# An antibody Fv against a Schitoviridae CSD domain-containing protein

An aspartate in a loop, ringed by basic and aromatic antibody side chains, is the most distinctive residue of this site on the CSD domain-containing protein from Schitoviridae. The site also takes in an acidic loop and a strand surface rich in aromatic residues. All interfaces here are generated by a model, and their effects on binding are computed, not measured.

Target sequence: MTQPQNGTVTWFSKVKGYGFAKVEGIEGDVMVHQSVIAMDGYRFLKPNQEITIVGTEQTDRGLRAVKVEV

Starting design: VH: QVQLVQSGAEVKKPGASVKVSCKASGYTFTDKAIHWVRQAPGQGLEWMGRIMTDDGDTKYAPRLQDRVTMTRDTSTSTVYMELSSLRSEDTAVYYCARGDSVPRYYWGQGTTVTVSS VL: DVVMTQSPLSLPVTLGQPASISCKSSQSLLDELGFNLLNWFQQRPGQSPRRLIYWASNRDSGVPDRFSGSGSGTDFTLKISRVEAEDVGVYYCMQDKEVPYTFGQGTRLEIK

Antibody residues are marked HC (heavy chain) or LC (light chain), and unmarked residues belong to the target. Numbering is sequential along each chain and follows no antibody scheme. Each mutant is built on and compared with the current lead, initially the starting design.

## The acidic loop and the aromatic surface

HC D54Y with HC R98K is predicted to weaken binding greatly. In the lead, HC R98 in CDR-H3 forms a salt bridge with E27, while HC D54 in CDR-H2 only grazes Q58. The mutant cannot be placed reliably, so it is unclear whether the shorter lysine or the bulkier tyrosine is at fault.

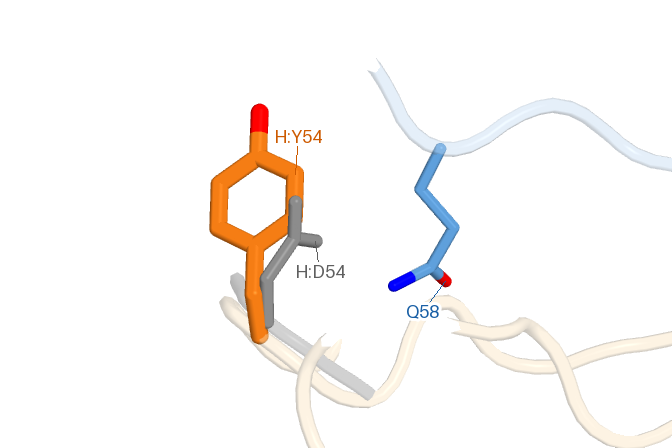
HC D54Y near target Q58, with the mutant laid onto the lead's pose; close-ups show the old side chain in gray, the new in orange and target residues in blue. Each close-up shows one of several predicted models, with close polar atoms joined by dashes; the text follows the consensus of the predictions, so the two can differ.

HC G99A with LC W55Y is predicted to strengthen binding greatly. The CDR-H3 alanine rests against R61, which glycine hardly reaches. In CDR-L2, tyrosine keeps tryptophan's contact with Y18 but gives up F20 and M31. Elsewhere, HC D54 meets Q58 and the LC L33 backbone hydrogen-bonds to H33. The added methyl may fill a gap, though neither swap is tested alone. Both enter the current lead.

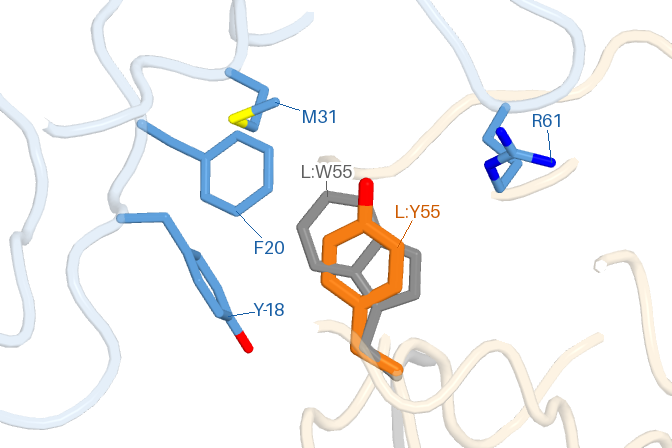
LC W55Y beside target Y18, F20, M31 and R61.

Together, HC T30Y, HC D100H and LC F35I leave predicted binding about the same. Histidine removes a negative charge near E27 and touches G28. However, HC position 30 loses its backbone hydrogen bond to Q58, and the CDR-L1 isoleucine keeps Y18 but not M31 or H33. Gains and losses may cancel, and the lead stays.

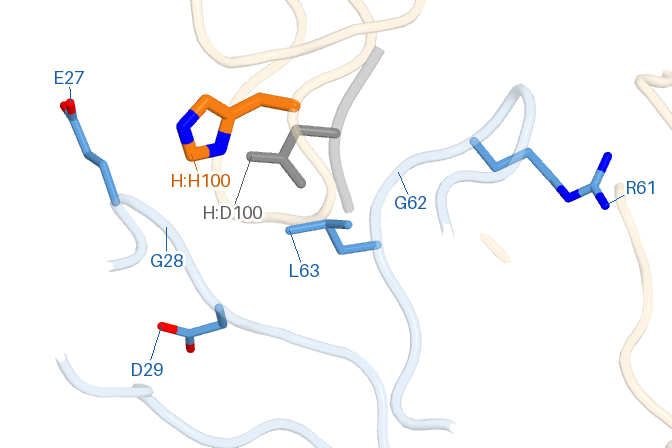
HC D100H among target E27, G28, D29 and R61.

A mutant carrying HC M52D, LC L33P and LC N58I is predicted to bind far more weakly. Aspartate loses methionine's packing against Q58 and T59, and isoleucine loses asparagine's contact with W11 and hydrogen bond to Y18. Proline leaves H33 for Y18, F20, M31 and R64, but the antibody now sits differently, so these changes need not be local effects.

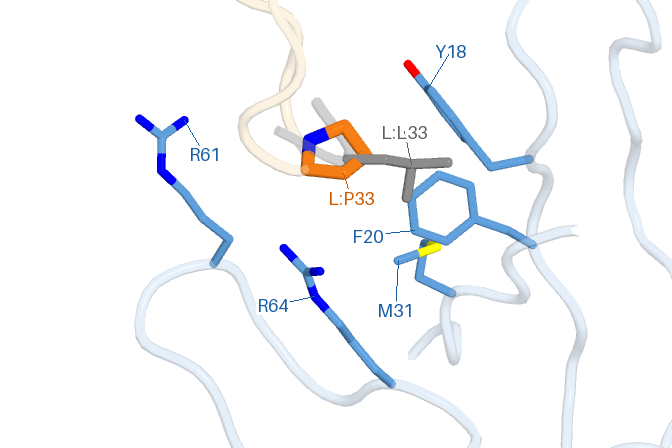
LC L33P with target Y18, F20, M31 and R64, the old binder laid onto the new pose.

HC A99G plus HC V102F makes no clear difference to predicted binding. The CDR-H3 phenylalanine keeps valine's contacts with F20 and D29 and extends to T10 and W11. Glycine trades packing against R61 for a backbone hydrogen bond to G62. The ring may offset the missing methyl; neither swap is kept.

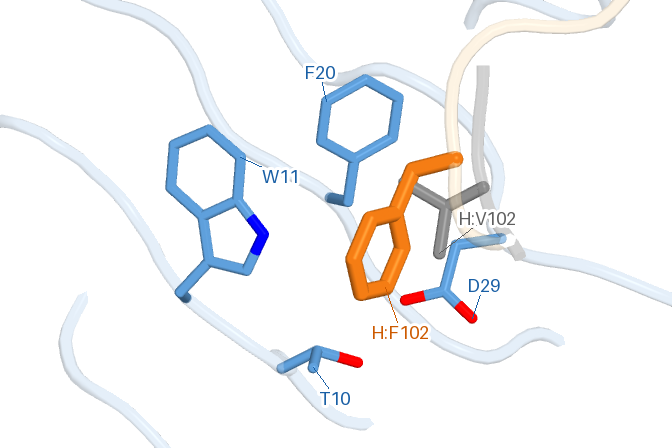
HC V102F with target T10, W11, F20 and D29.

## Salt bridges and the surroundings of Q58

With HC K59N and HC R98H, the antibody is predicted to bind more weakly. The salt bridges from these positions to D60 and E27, respectively, disappear, and neither replacement finds a lasting contact. Shorter, largely neutral side chains probably suit these carboxylates poorly.

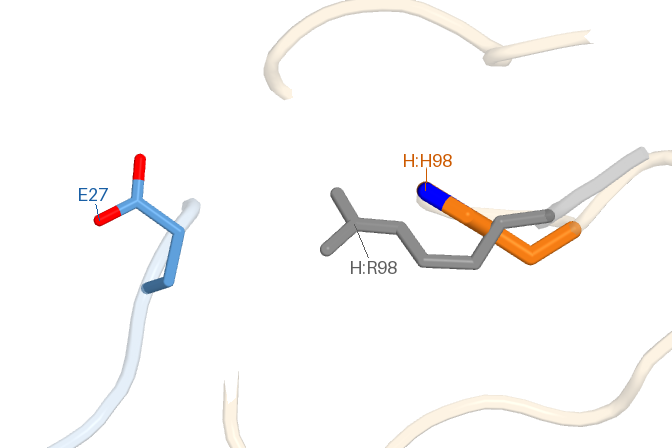
HC R98H and target E27.

HC T30S and LC Y54A leave predicted binding essentially unchanged. Serine preserves the CDR-H1 hydrogen bond to Q58, which comes from the backbone. The framework alanine no longer reaches F20, but LC Y55 shifts there from Y18, perhaps compensating. The lead is retained.

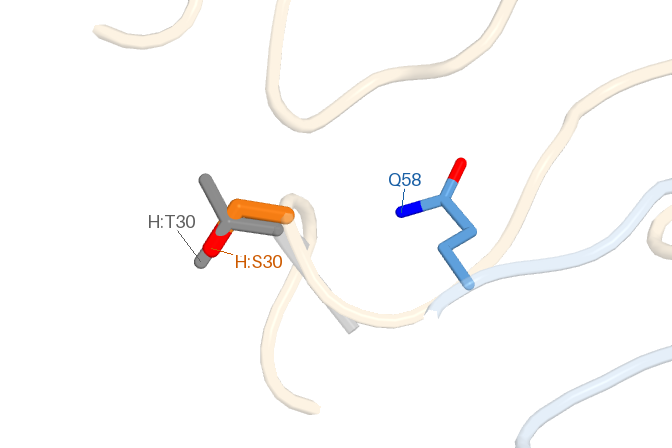
HC T30S and target Q58.

Pairing HC T53H with LC Y54I is predicted to weaken binding sharply. In the lead, the CDR-H2 threonine hydrogen-bonds to Q58 through both backbone and side chain, and the tyrosine lies against F20. Histidine might crowd Q58, but the mutant's placement is too uncertain to tell.

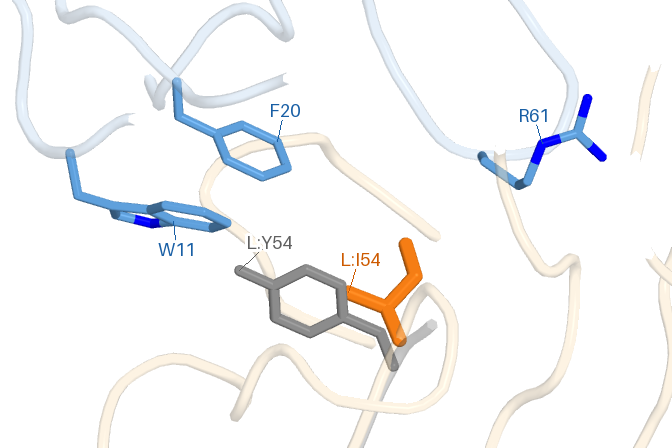
LC Y54I with target W11, F20 and R61.

The combination of HC H35N, HC P103N and LC N58S is predicted to bind much more weakly. HC N103 gains a hydrogen bond to the D29 backbone, where proline only brushes the acidic loop. Meanwhile, HC N35 loses histidine's hold on D60, and LC S58 lets go of W11 and Y18. Both replacements may be too short to reach their partners.

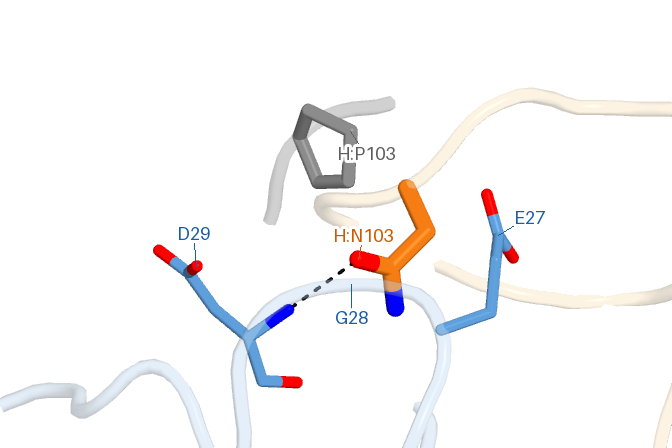
HC P103N beside target E27, G28 and D29.

For HC T53L with HC K59R, the prediction is much weaker binding. Leucine has no hydroxyl, and this position's hydrogen bonds to Q58 vanish. Arginine keeps lysine's charge but not its salt bridge with D60, suggesting that geometry matters as well as charge.

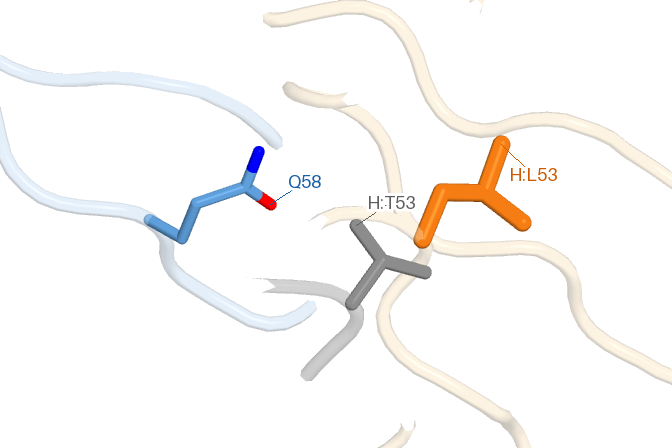
HC T53L and target Q58.

## CDR-H3 and the light-chain loops

HC D100H alongside LC N58M is predicted to weaken binding greatly. Histidine removes the like charge near E27 and meets F20 and R61, while methionine keeps W11 but loses the hydrogen bond to Y18. Since HC D100H also appears in a neutral mutant, suspicion falls on the loss of the LC N58 amide, without proof.

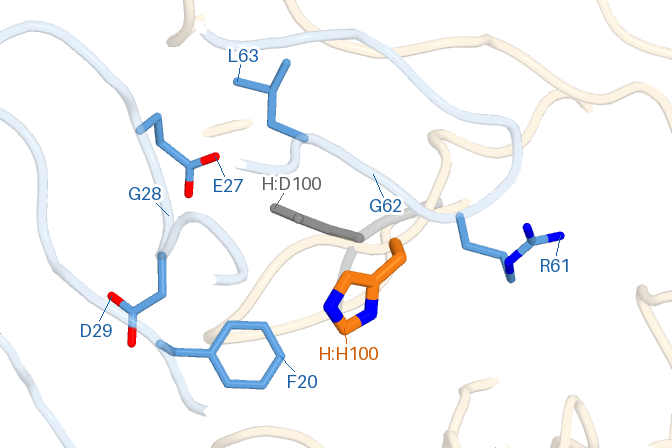
HC D100H with target F20, E27, G28 and R61.

The HC K32T and HC V102I mutant is predicted to bind far more weakly. The lead's CDR-H1 lysine hydrogen-bonds to the E27 backbone and lies along L63, while its valine contacts F20 and D29. Threonine may lack the necessary reach, but no dependable structure emerges to explain the result.

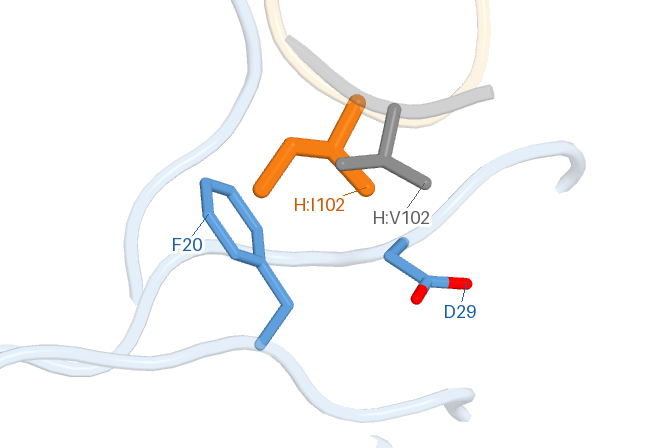
HC V102I near target F20 and D29, with the mutant laid onto the lead's pose.

LC F35T combined with LC Y54R is predicted to weaken binding. Threonine retains Y18 but loses M31 and H33, and arginine leaves F20 and just skims W11. The hydrogen bond from LC N58 to Y18 also goes. Each ring is replaced in an earlier neutral mutant, so the trouble may lie in placing polar groups on a hydrophobic surface, or in losing both rings together.

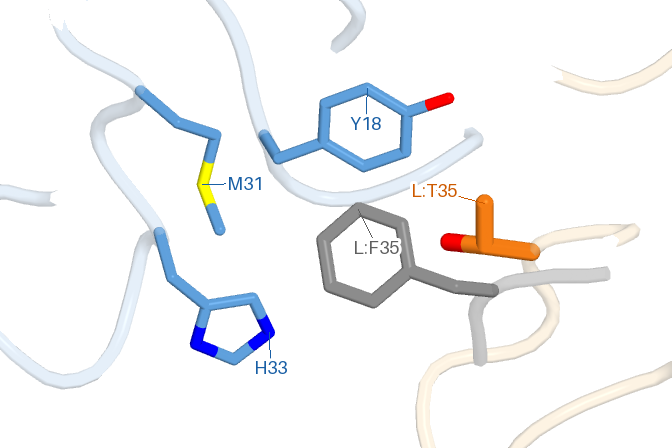
LC F35T with target Y18, M31 and H33.

HC D31H, HC V102F and LC F35V together are predicted to strengthen binding. The CDR-H1 histidine adds I26 to the existing L63 contact, and phenylalanine adds T10 while keeping F20 and D29. Valine touches only Y18, but LC Y55 takes over M31. Broader heavy-chain packing plausibly helps, though no single swap can be credited. All three pass into the current lead.

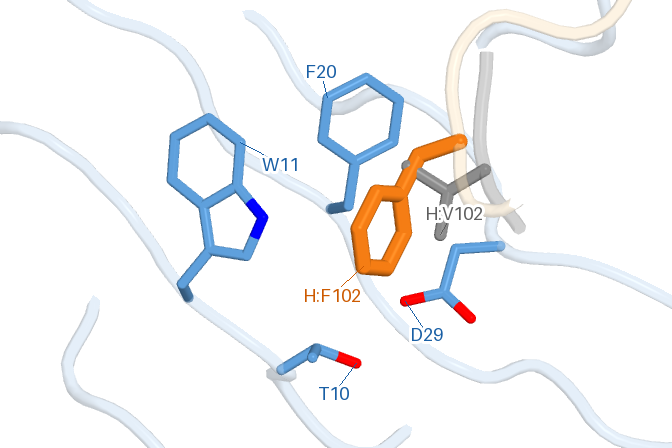
HC V102F among target T10, W11, F20 and D29.

With HC D100P and LC N58I, binding is predicted to be far weaker. Proline removes the charge near E27 and touches R61, but neighbouring HC S101 loses F20 and its hydrogen bonds to R61, perhaps because proline constrains the loop. Isoleucine stays against W11 but cannot replace asparagine's hydrogen bonds to K16 and Y18.

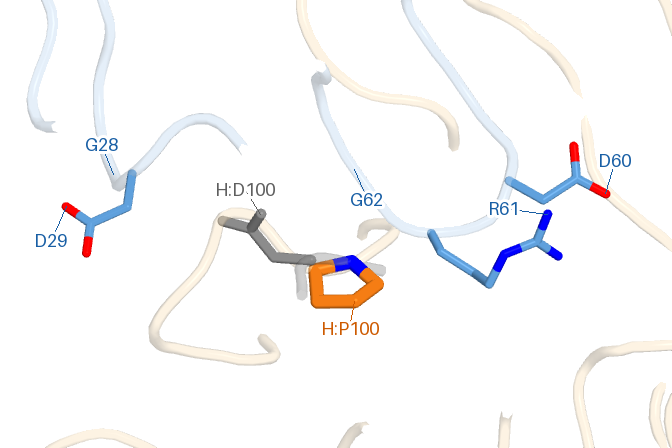
HC D100P with target G28, D29, D60 and R61.

## The heavy-chain loops and the rim of the site

Introducing HC H31F, HC P103Q and LC L33A is predicted to weaken binding greatly. Phenylalanine loses histidine's contacts with I26 and L63, and nearby HC T30 and HC K32 lose hydrogen bonds. Glutamine exchanges packing against G28 for a hydrogen bond to D29, while alanine preserves the H33 contacts. The heavy-chain swaps therefore seem the likelier cause.

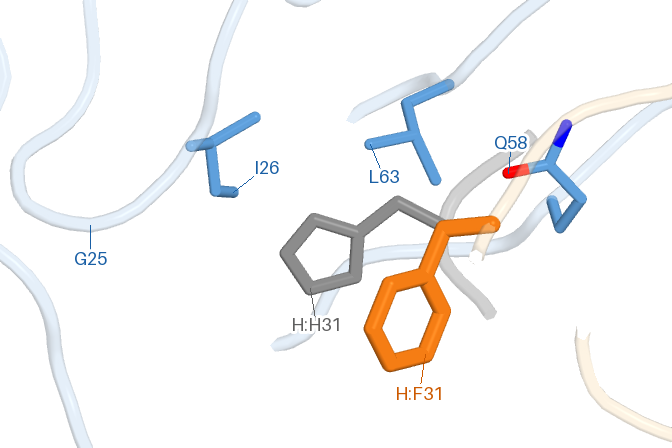
HC H31F with target G25, I26, Q58 and L63.

A mutant with HC F102Y, LC L33I and LC Y55F is predicted to bind more weakly. HC Y102 keeps F20 and D29 but loses T10, and both light-chain positions keep their partners. The added hydroxyl may fit poorly, but so small a change in contacts does not fully explain the outcome.

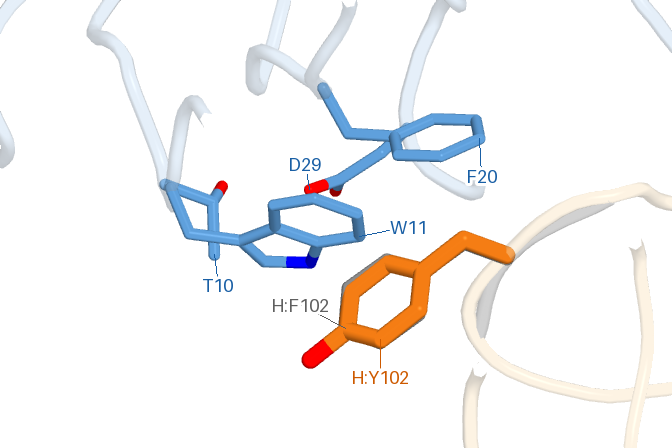
HC F102Y with target T10, W11, F20 and D29.

The HC I51T and HC M52K mutant is predicted to bind more tightly. In CDR-H2, position 51 hardly contacts Q58 before or after, and lysine keeps methionine's contact with Q58 while losing T59. HC T53 gains a side-chain hydrogen bond to Q58. A positive charge near D60 could also help, although no new salt bridge appears and the swaps are not separated. Both are kept.

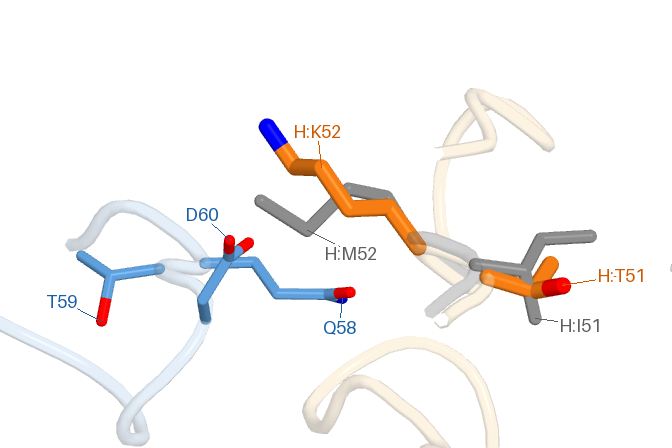
HC M52K and HC I51T beside target Q58, T59 and D60.

## The whole interface

This last mutant is the best design overall and is predicted to bind far more tightly than the start. It carries HC D31H, HC I51T, HC M52K, HC G99A, HC V102F, LC F35V and LC W55Y.

Final design: VH: QVQLVQSGAEVKKPGASVKVSCKASGYTFTHKAIHWVRQAPGQGLEWMGRTKTDDGDTKYAPRLQDRVTMTRDTSTSTVYMELSSLRSEDTAVYYCARADSFPRYYWGQGTTVTVSS VL: DVVMTQSPLSLPVTLGQPASISCKSSQSLLDELGVNLLNWFQQRPGQSPRRLIYYASNRDSGVPDRFSGSGSGTDFTLKISRVEAEDVGVYYCMQDKEVPYTFGQGTRLEIK

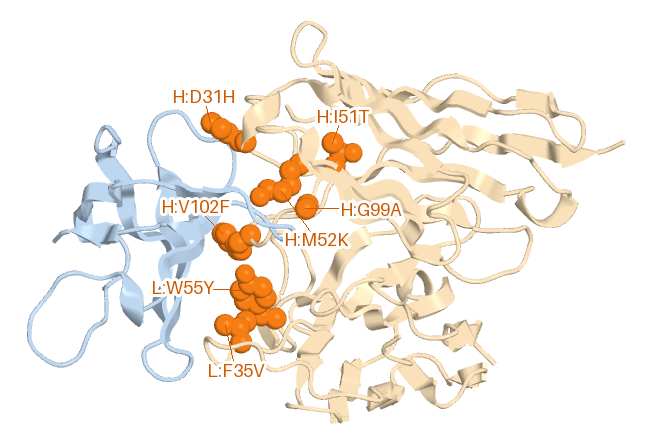
The final complex, with the target in pale blue, the binder in pale orange and side chains that differ from the start as orange spheres.

The predictions favor well-placed positive charges opposite the target's acids: HC R98 at E27, and HC R50 and HC K59 at D60, supported by hydrogen bonds from HC K32, HC H35 and LC Y101. Q58 is held by the CDR-H1 backbone and a small hydroxyl side chain at HC T53. At the edge of the aromatic surface, they favor the amide of LC N58; every mutant replacing it is predicted to bind far more weakly, though each carries other swaps.

For packing, the favored combination is alanine at HC 99 against R61, phenylalanine at HC 102 against T10 and F20, histidine at HC 31 against I26 and L63, and tyrosine at LC 55 against Y18 and M31. LC 35 and LC 54 appear to tolerate smaller nonpolar residues. With the caution that all swaps come in groups, the predictions argue against making those two positions polar together, disturbing the salt bridges even with like-charged replacements, putting proline at HC 100, or exchanging the hydrogen-bonding side chains of HC T53 and LC N58 for hydrophobic ones.